Researcher: The target is a transposase InsH N-terminal domain-containing protein from Clostridium, possibly one domain of a longer chain. Transposases move DNA segments within genomes.
Target sequence: MNYICGDDREQIRVESIEDYVEKDNEIRVIDKIVDYMNLKSMGFITGNNEAVGRPKFDPKDLLKLYIYGYFNGIRSSRKLSKQCVINKEVIWLTKGLQPKYRVIADFRKNHVEYLEKVFKCFVSYCIELGLYGKELIVVDGTKLEASASKRKHYSRNKL
The binder is a 65-residue minibinder of three helices.
Starting binder sequence: EKLTLDDIAKMIIALFGAEDAAEESGDKELYKKVDKLFDKFKEALSKAKTKEEFSESMEKIVKSL

Predicted starting complex, target first:
């Protein structure tokens, strides 16, 4: 009797982060929605030319993490930080960044009002587009692509 | 009196903070209560067909606190 066998743990593999999620993985929706949001108009500090002090994480990446956590039931900053290490979907979403839990928690504490605006927008998207919480499993790339495009450029009907 | 989406967003962000606080304090009962409340919010979102329906579901959940 032959069992299905895994690889030797010392087997070298070559992968890109892009390979971590299928093309129809719902996490790609979270990524696109956050990328389309005008975070500057919502009051997030999005400076990318900070020349003094230590580098800091892009607010977009930390926001994606909180939205992912809400969507997937992972809510504490410690658990979110762990997901950045062990969860391929989160590694894809954050491009391999591994913020420590204190960084994640401090981001929330320092951006409460703006996070509220973003979550209001995201919840509205979920209801209008039938995302996670209604038909998440059946959402496909075509449906997600069309809905995101409508939100970006069209003001009307079903938006 | 009537929950708006703004109010609901405020509660969601506050719950993330409450989860952290409960975990940091080692208060396992509070952690479970916050976690369960999050699950109810997520379920309400999954069932809502309109923003008004979502707000109504959320009001029922909040009143049960």
Which part of the target does it cover?

Modeller: A mostly helical surface, part greasy and part basic. Tyr66, Tyr70, Phe71, Leu115, Phe119, Val123 and Ile127 supply the greasy part; Arg75, Arg78, Lys79, Arg108 and Lys120 supply positive charge. Binder helix 1 lies along much of this, helix 2 sits over Tyr70 and Arg75, and helix 3 reaches Val123 and Ile127. Structures and outcomes here are all computed, and nothing about binding has been measured. The template is the best design so far, and only mutations that beat it are carried forward.

Researcher: Trial 1 is L5E + I13K, both in helix 1. What happens?

Modeller: The modelled interface deteriorates badly, so the template stays. Binder Leu5 rests against target Lys120, and Ile13 is buried among Leu115, Glu116 and Phe119. With both replaced, the binder has no dependable placement, so new contacts can't be read. A charged lysine probably suits the greasy surroundings of position 13 poorly, but the trial doesn't separate the two mutations.

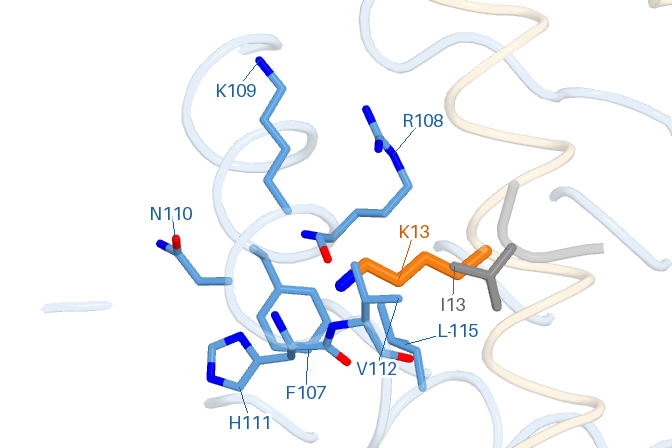
I13K on the binder, with target residues including Val112 and Leu115; the old side chain is gray, the new one orange and the target blue. In every panel, a dashed line is a polar contact in that particular model; some don't hold up in repeat predictions, and the text doesn't count them.

Researcher: Trial 2 is G17E + F38H, in helices 1 and 2. How does the pair fare?

Modeller: It scores far below the template, which is kept. Glu17 gains a salt bridge with target Arg108, where Gly17 made almost no contact. His38 still lies against Tyr70 and Arg75, as Phe38 did, and adds a hydrogen bond to Arg75. Those gains don't explain the drop; perhaps the more polar histidine is a weaker greasy partner for Tyr70.

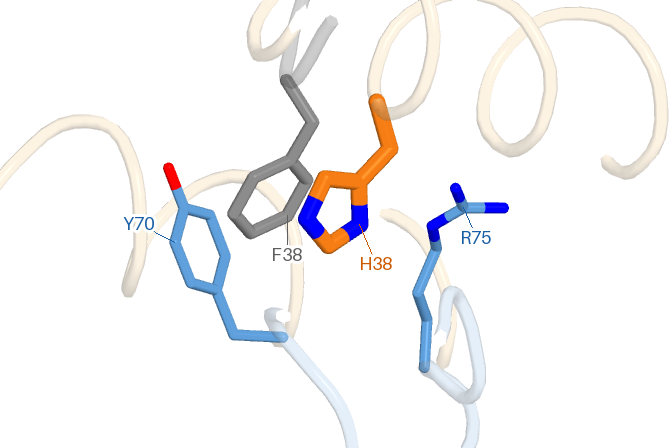
F38H on the binder, beside target Tyr70 and Arg75.

Researcher: Trial 3 is E24D + K42Y. Lys42 is in helix 2, against Phe71 and near the like-charged Arg75. What does tyrosine do there?

Modeller: The pair is predicted to be neutral, and the template is unchanged. Tyr42 spreads over target Tyr70, Phe71, Arg151 and His153, while Asp24, at the end of helix 1, forms a salt bridge with Arg78 that Glu24 lacked. More contacts bring no predicted gain, and the model doesn't show why.

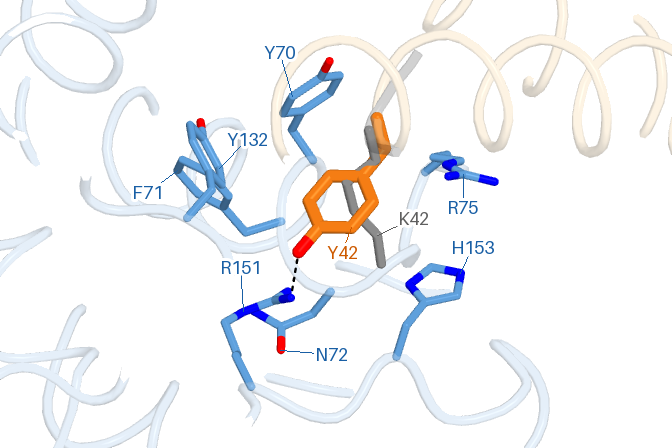
K42Y on the binder, with target residues including Tyr70, Phe71 and His153.

Researcher: Trial 4 is F16K + E23Q, both in helix 1. What is the result?

Modeller: Predicted affinity falls sharply, and the template stands. Phe16 fills a pocket formed by target Tyr66, Tyr70, Arg75 and Phe119; Glu23 hydrogen-bonds to Ser76 and lies against Arg78. The variant has no trustworthy placement. Lysine would bring positive charge close to Arg75, a likely problem, though E23Q may contribute.

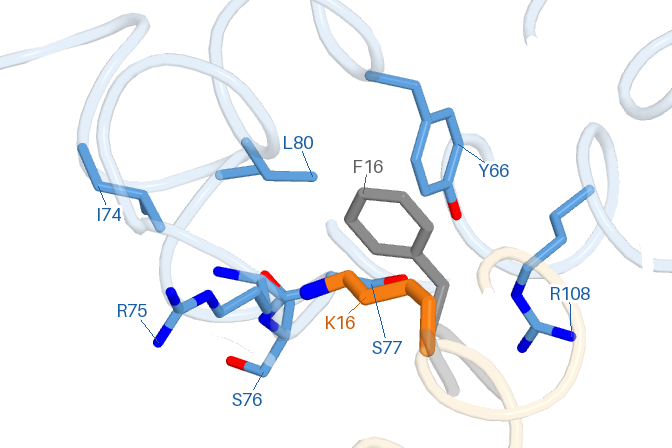
F16K on the binder, with target residues including Tyr66, Arg75 and Arg108.

Researcher: Trial 5 is F16M + E59D. Methionine is greasy but not aromatic, and Glu59 in helix 3 has no lasting contact with the target. Does the template change?

Modeller: No, the pair is predicted to be strongly deleterious. Met16 still meets Tyr66, Tyr70 and Phe119 but loses Arg75, and neighbouring Glu19 lets go of Ser76. Asp59 touches nothing on the target, as before. The likely reason is that methionine lacks the flat aromatic ring that Phe16 offers this pocket.

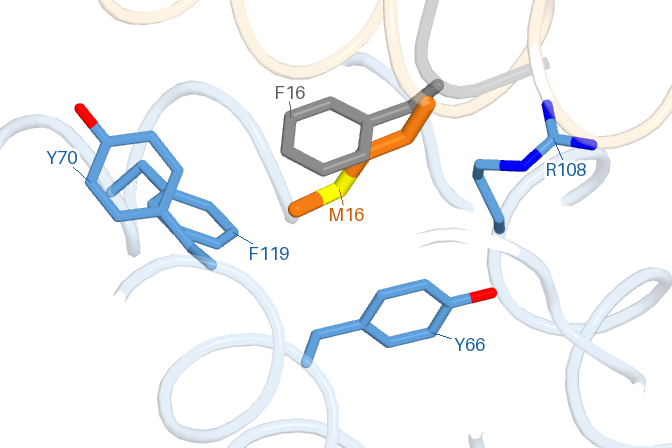
F16M on the binder, with target Tyr66, Tyr70, Arg108 and Phe119.

Researcher: Trial 6 is D39N + A48Y, in helix 2 and the loop after it. What follows?

Modeller: A large drop in predicted affinity, with no change of template. Asp39 has a salt bridge with target Arg75; Asn39 has no lasting contact, and neither has Tyr48. The whole binder settles differently, and Asp35 loses its backbone hydrogen bond to Arg75. Removing a negative charge beside Arg75 probably costs something, but the bulky Tyr48 could also be responsible.

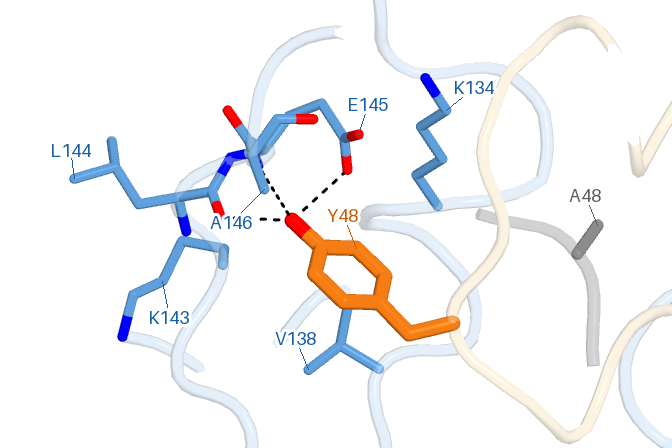
A48Y on the binder, with target residues including Lys134, Val138 and Leu144.

Researcher: Trial 7 is L45S + K51E. Leu45 lies over Tyr70, Val123, Cys126 and Ile127, and Lys51 pairs with Glu128. What happens when both change?

Modeller: The modelled interface improves, and this pair becomes the template. The contacts don't explain it: Ser45 only grazes the target, and Glu51 gives up the salt bridge with Glu128 for slight contact with Ser124 and Ile127. Lys49 now reaches Leu131, a small gain. Neither mutation can be credited alone.

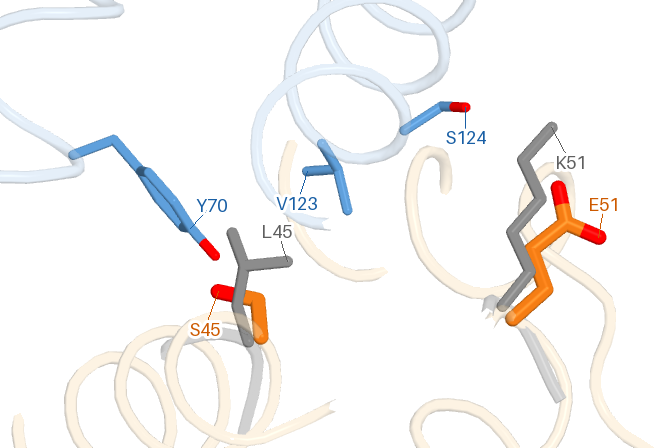
L45S + K51E on the binder, with target Tyr70, Val123 and Ser124.

Researcher: Trial 8 puts L5E + E23Y on the new template, both in helix 1. How does it compare?

Modeller: It scores far below the template, which remains. Leu5 had lain along target Lys120, and Glu23 had bonded to Ser76 and covered Arg78. No reliable pose emerges for the variant. Glutamate might seem a match for Lys120, yet Asp6 already pairs with that lysine, so losing leucine's greasy contact may matter more.

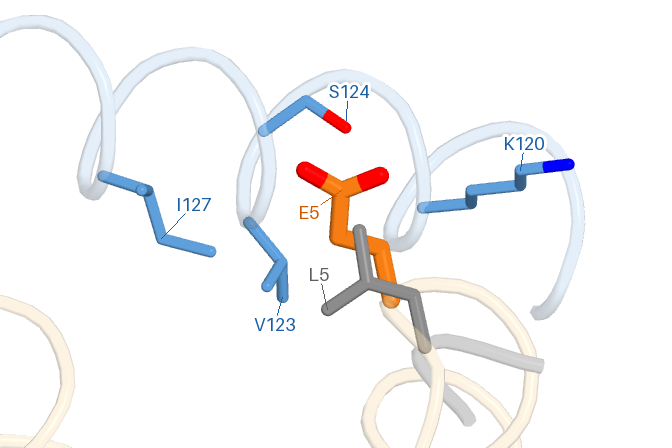
L5E on the binder, with target Lys120, Val123, Ser124 and Ile127.

Researcher: Trial 9 is D35L + F38L, both in helix 2 facing Arg75. What is predicted?

Modeller: A severe loss of affinity is expected, and the template holds. Asp35 grips target Arg75 with a salt bridge and a backbone hydrogen bond, while Phe38 covers Tyr70 and Arg75. With two leucines the placement is unreliable. Losing the charge opposite Arg75 is a plausible cause, as is losing the aromatic ring; the trial can't divide the blame.

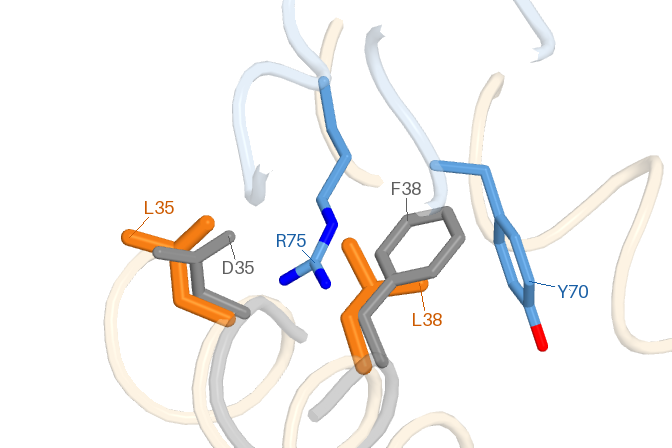
D35L + F38L on the binder, beside target Tyr70 and Arg75.

Researcher: Trial 10 is E23F + S46N. Ser46, in helix 2, has no lasting target contact. Does phenylalanine work at 23?

Modeller: The pair is predicted to be deleterious, though less drastically than the trial with tyrosine at 23, and the template is kept. Phe23 still covers target Arg78 but can't keep the hydrogen bond to Ser76. Asn46 stays clear of the target. Elsewhere, Glu51 gains a bond to Ser124 and Lys49 loses Leu131. The lost polar contact at 23 is the likeliest reason.

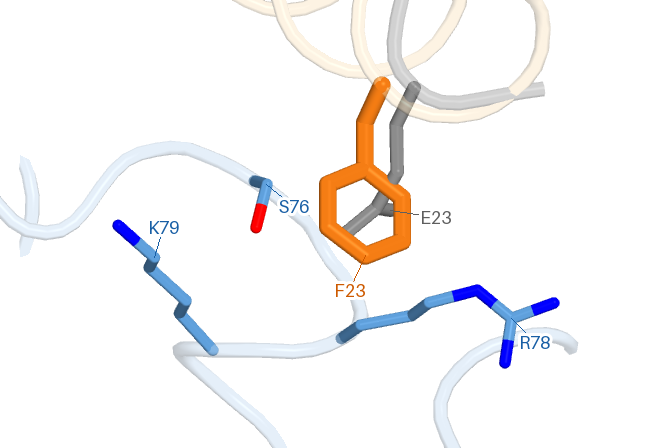
E23F on the binder, with target Ser76, Arg78 and Lys79.

Researcher: Trial 11 is D20Y + K49S, in helix 1 and the loop before helix 3. What becomes of Asp20's contacts?

Modeller: The modelled interface collapses, and the template stays. Asp20 had hydrogen bonds to Ser77, including its backbone, and a salt bridge with Arg108; Lys49 had touched Leu131. The variant's pose is too uncertain to read. Tyrosine has no negative charge to offer Arg108, which probably hurts, though K49S is not ruled out.

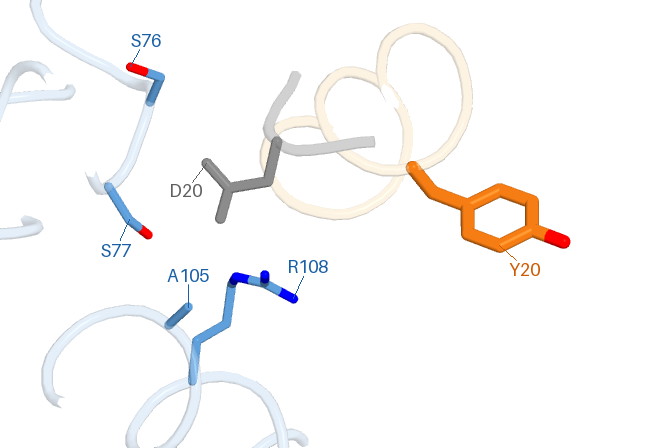
D20Y on the binder, with target Ser76, Ser77, Ala105 and Arg108.

Researcher: Trial 12 is E51N + F54Q, both in helix 3. Phe54 sits on Val123 and Ile127. And now?

Modeller: Predicted affinity falls, and neither mutation is kept. Gln54 loses Val123 and merely brushes Ile127 and Leu136, Asn51 has no lasting contact, and the binder shifts. Lys42 gains a hydrogen bond to the backbone of Tyr70, which doesn't make up for it. Polar glutamine is probably a poor fit for this greasy patch.

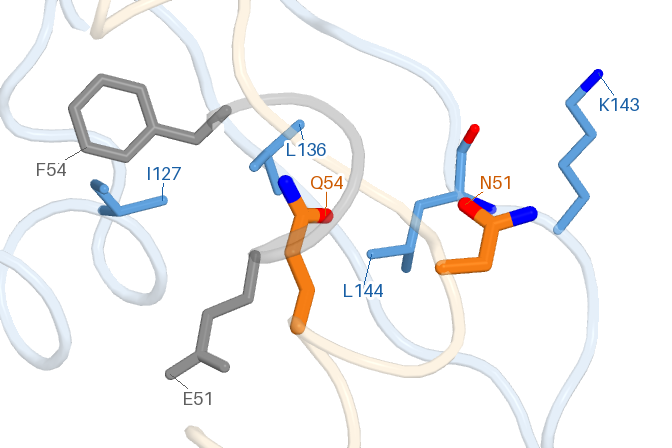
E51N + F54Q on the binder, with target residues including Ile127, Leu136 and Leu144.

Researcher: Trial 13 is I13A + F16M, neighbours on the greasy face of helix 1. What is the outcome?

Modeller: Strongly deleterious, by prediction; the template is unchanged. Ile13 had filled the space by Leu115, Glu116 and Phe119, and Phe16 the pocket next to it. No dependable placement remains. Both replacements stay greasy, so lost size at 13 and the lost ring at 16 are the likely causes, in unknown shares.

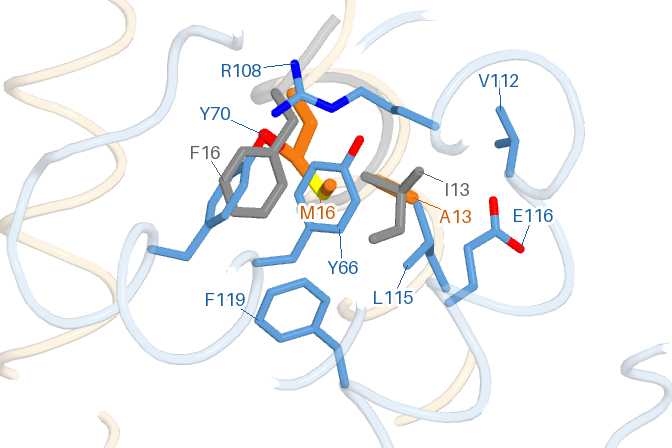
I13A + F16M on the binder, with target residues including Tyr70, Leu115 and Phe119.

Researcher: Trial 14 is F38D + K47W, both in helix 2. Aspartate could pair with Arg75; does it?

Modeller: The design scores far below the template, which stays, although Asp38 does form that salt bridge. It loses Phe38's contact with target Tyr70, and the binder moves: Phe16 leaves Phe119 and Tyr31 loses its bond to Lys79. Trp47 touches nothing lasting. A charge probably can't replace a greasy ring over Tyr70.

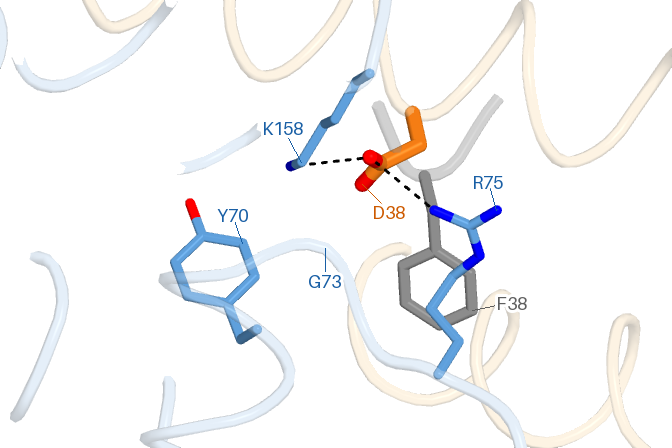
F38D on the binder, with target Tyr70, Gly73, Arg75 and Lys158.

Researcher: Trial 15 is L5M + L37I. Leu37, in helix 2, has no lasting target contact. Does methionine suit position 5?

Modeller: It appears tolerated: the pair comes out level with the template, which is retained. Met5 keeps target Lys120 and extends to Val123 and Ser124, and Ile37 remains off the target. Glu51 gains a bond to Ser124 while Lys49 loses Leu131. Methionine is greasy and similar in size to leucine, which may be why little changes.

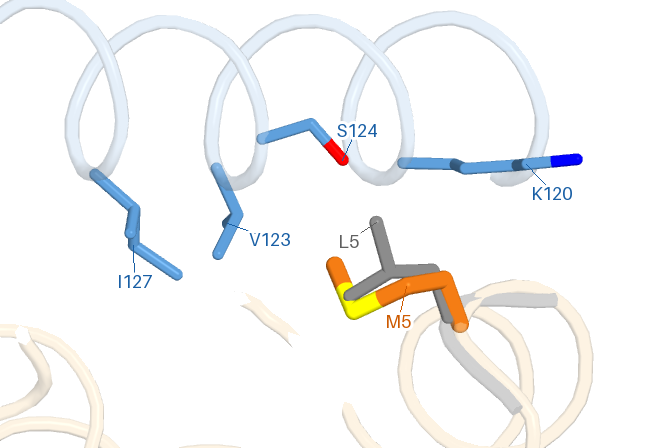
L5M on the binder, with target Lys120, Val123, Ser124 and Ile127.

Researcher: Trial 16 is Y31F + D39R, both in helix 2. What do they do to the contacts with Lys79 and Arg75?

Modeller: Both contacts go, and affinity is expected to be greatly reduced, so the template stands. Phe31 lacks the hydroxyl of Tyr31 and only grazes target Lys79. Arg39 can't replace Asp39's salt bridge with Arg75; like charges there are the likelier fault. Glu19 picks up a salt bridge with Arg75, without rescuing the design.

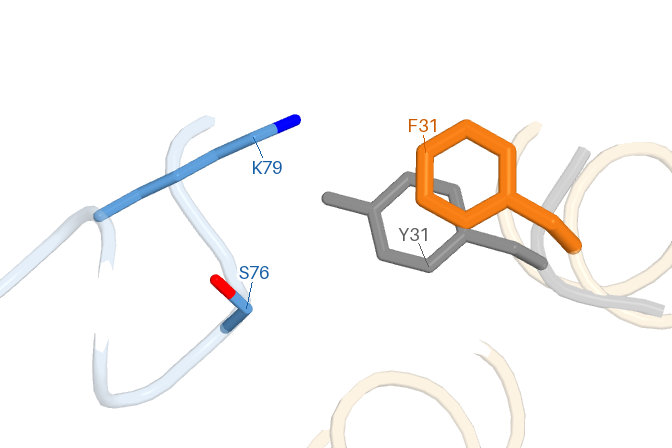
Y31F on the binder, with target Ser76 and Lys79.

Researcher: Trial 17 is F16M + K42L. Lys42 lies against Phe71. How does this pair do?

Modeller: The modelled interface deteriorates, and the template is kept. Leu42 adds target Tyr70 to Phe71, but Met16 again loses Arg75, and Glu19 lets go of Arg75 and Ser76. The missing ring at 16 is a reasonable suspect, since methionine has now accompanied a loss in three different pairs, never alone.

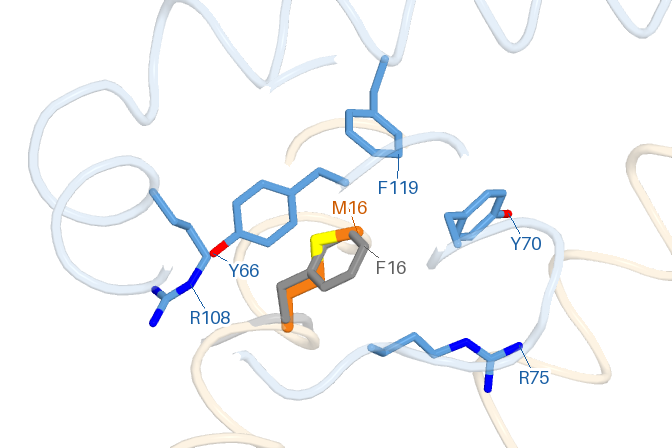
F16M on the binder, with target residues including Tyr66, Arg75 and Phe119.

Researcher: Trial 18 is Y31H + D35Y, both in helix 2. What is predicted?

Modeller: A steep fall in affinity, leaving the template as it was. His31 loses the hydrogen bond to target Lys79. Tyr35 still lies against Arg75 but has neither the salt bridge nor the backbone hydrogen bond of Asp35. The missing negative charge is probably important, though both positions changed.

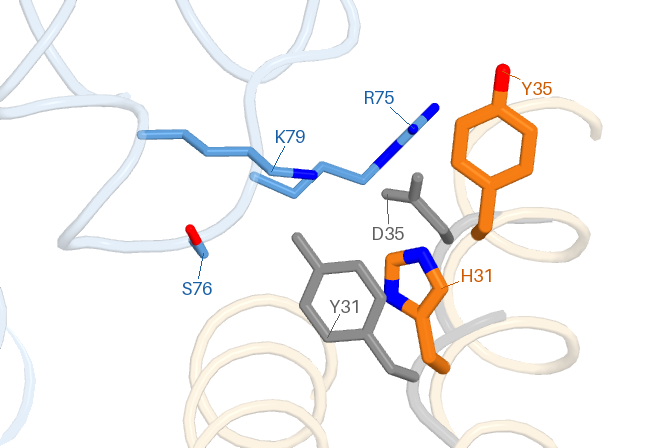
Y31H + D35Y on the binder, with target Arg75, Ser76 and Lys79.

Researcher: Trial 19 is K42V + F54Y, in helices 2 and 3. What happens?

Modeller: The pair is predicted to be beneficial and becomes the template. Val42 touches target Tyr70 as well as Phe71, and Tyr54 keeps Phe54's places on Val123 and Ile127. Lys49 loses Leu131. An uncharged side chain may suit position 42, but tyrosine and leucine also reached Tyr70 there without a predicted gain, so the contacts explain only part of this.

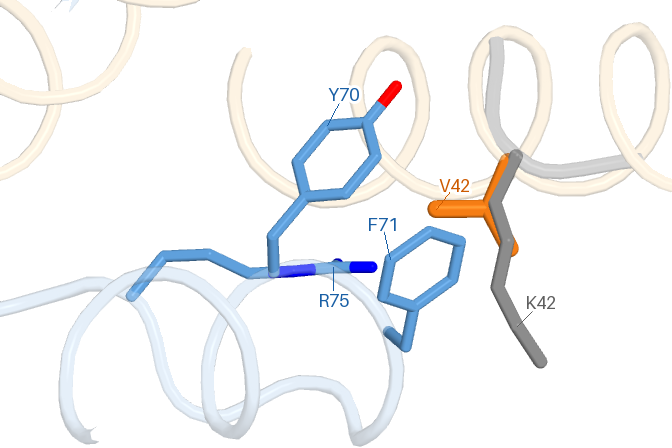
K42V on the binder, with target Tyr70, Phe71 and Arg75.

Researcher: Which design is best overall?

Modeller: The one from trial 19, carrying K42V, L45S, K51E and F54Y. It is predicted to be far better than the start.
Final binder sequence: EKLTLDDIAKMIIALFGAEDAAEESGDKELYKKVDKLFDKFVEASSKAKTEEEYSESMEKIVKSL

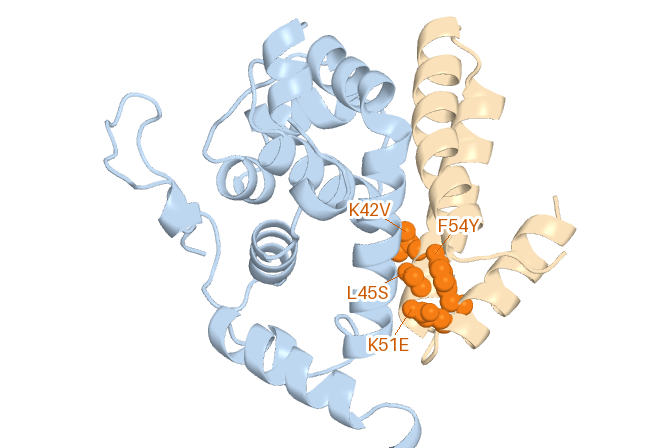
The whole final complex, with the target pale blue, the binder pale orange and the side chains that differ from the start as orange spheres.

Researcher: What does this target want from a binder?

Modeller: The predictions favor a greasy core ringed by negative charge. Every trial paired two mutations, so each lesson carries some doubt.

For the core, keep large aromatics at 16 and 38, over Tyr70 and its neighbours: methionine and lysine at 16, and histidine, leucine and aspartate at 38, all came with losses. Position 13 favors bulky, greasy isoleucine over alanine or lysine. Position 5 accepts leucine or methionine, while glutamate failed in both its pairs. Position 54 favors an aromatic, tyrosine or phenylalanine, over glutamine.

Around the core, keep Asp35 and Asp39 for Arg75, and Asp20 for Arg108 and Ser77. Keep Glu23 for Ser76 and Arg78, and Tyr31, whose hydroxyl can serve Lys79. Every replacement tried at these positions came with a loss.

Valine at 42 sits in the best design, and tyrosine there looked neutral. Ser45 and Glu51 are worth keeping together, though their contacts don't say why. Avoid putting positive charge near Arg75, or trading a core side chain for a new salt bridge: Asp38 gained one and the design still fell far behind.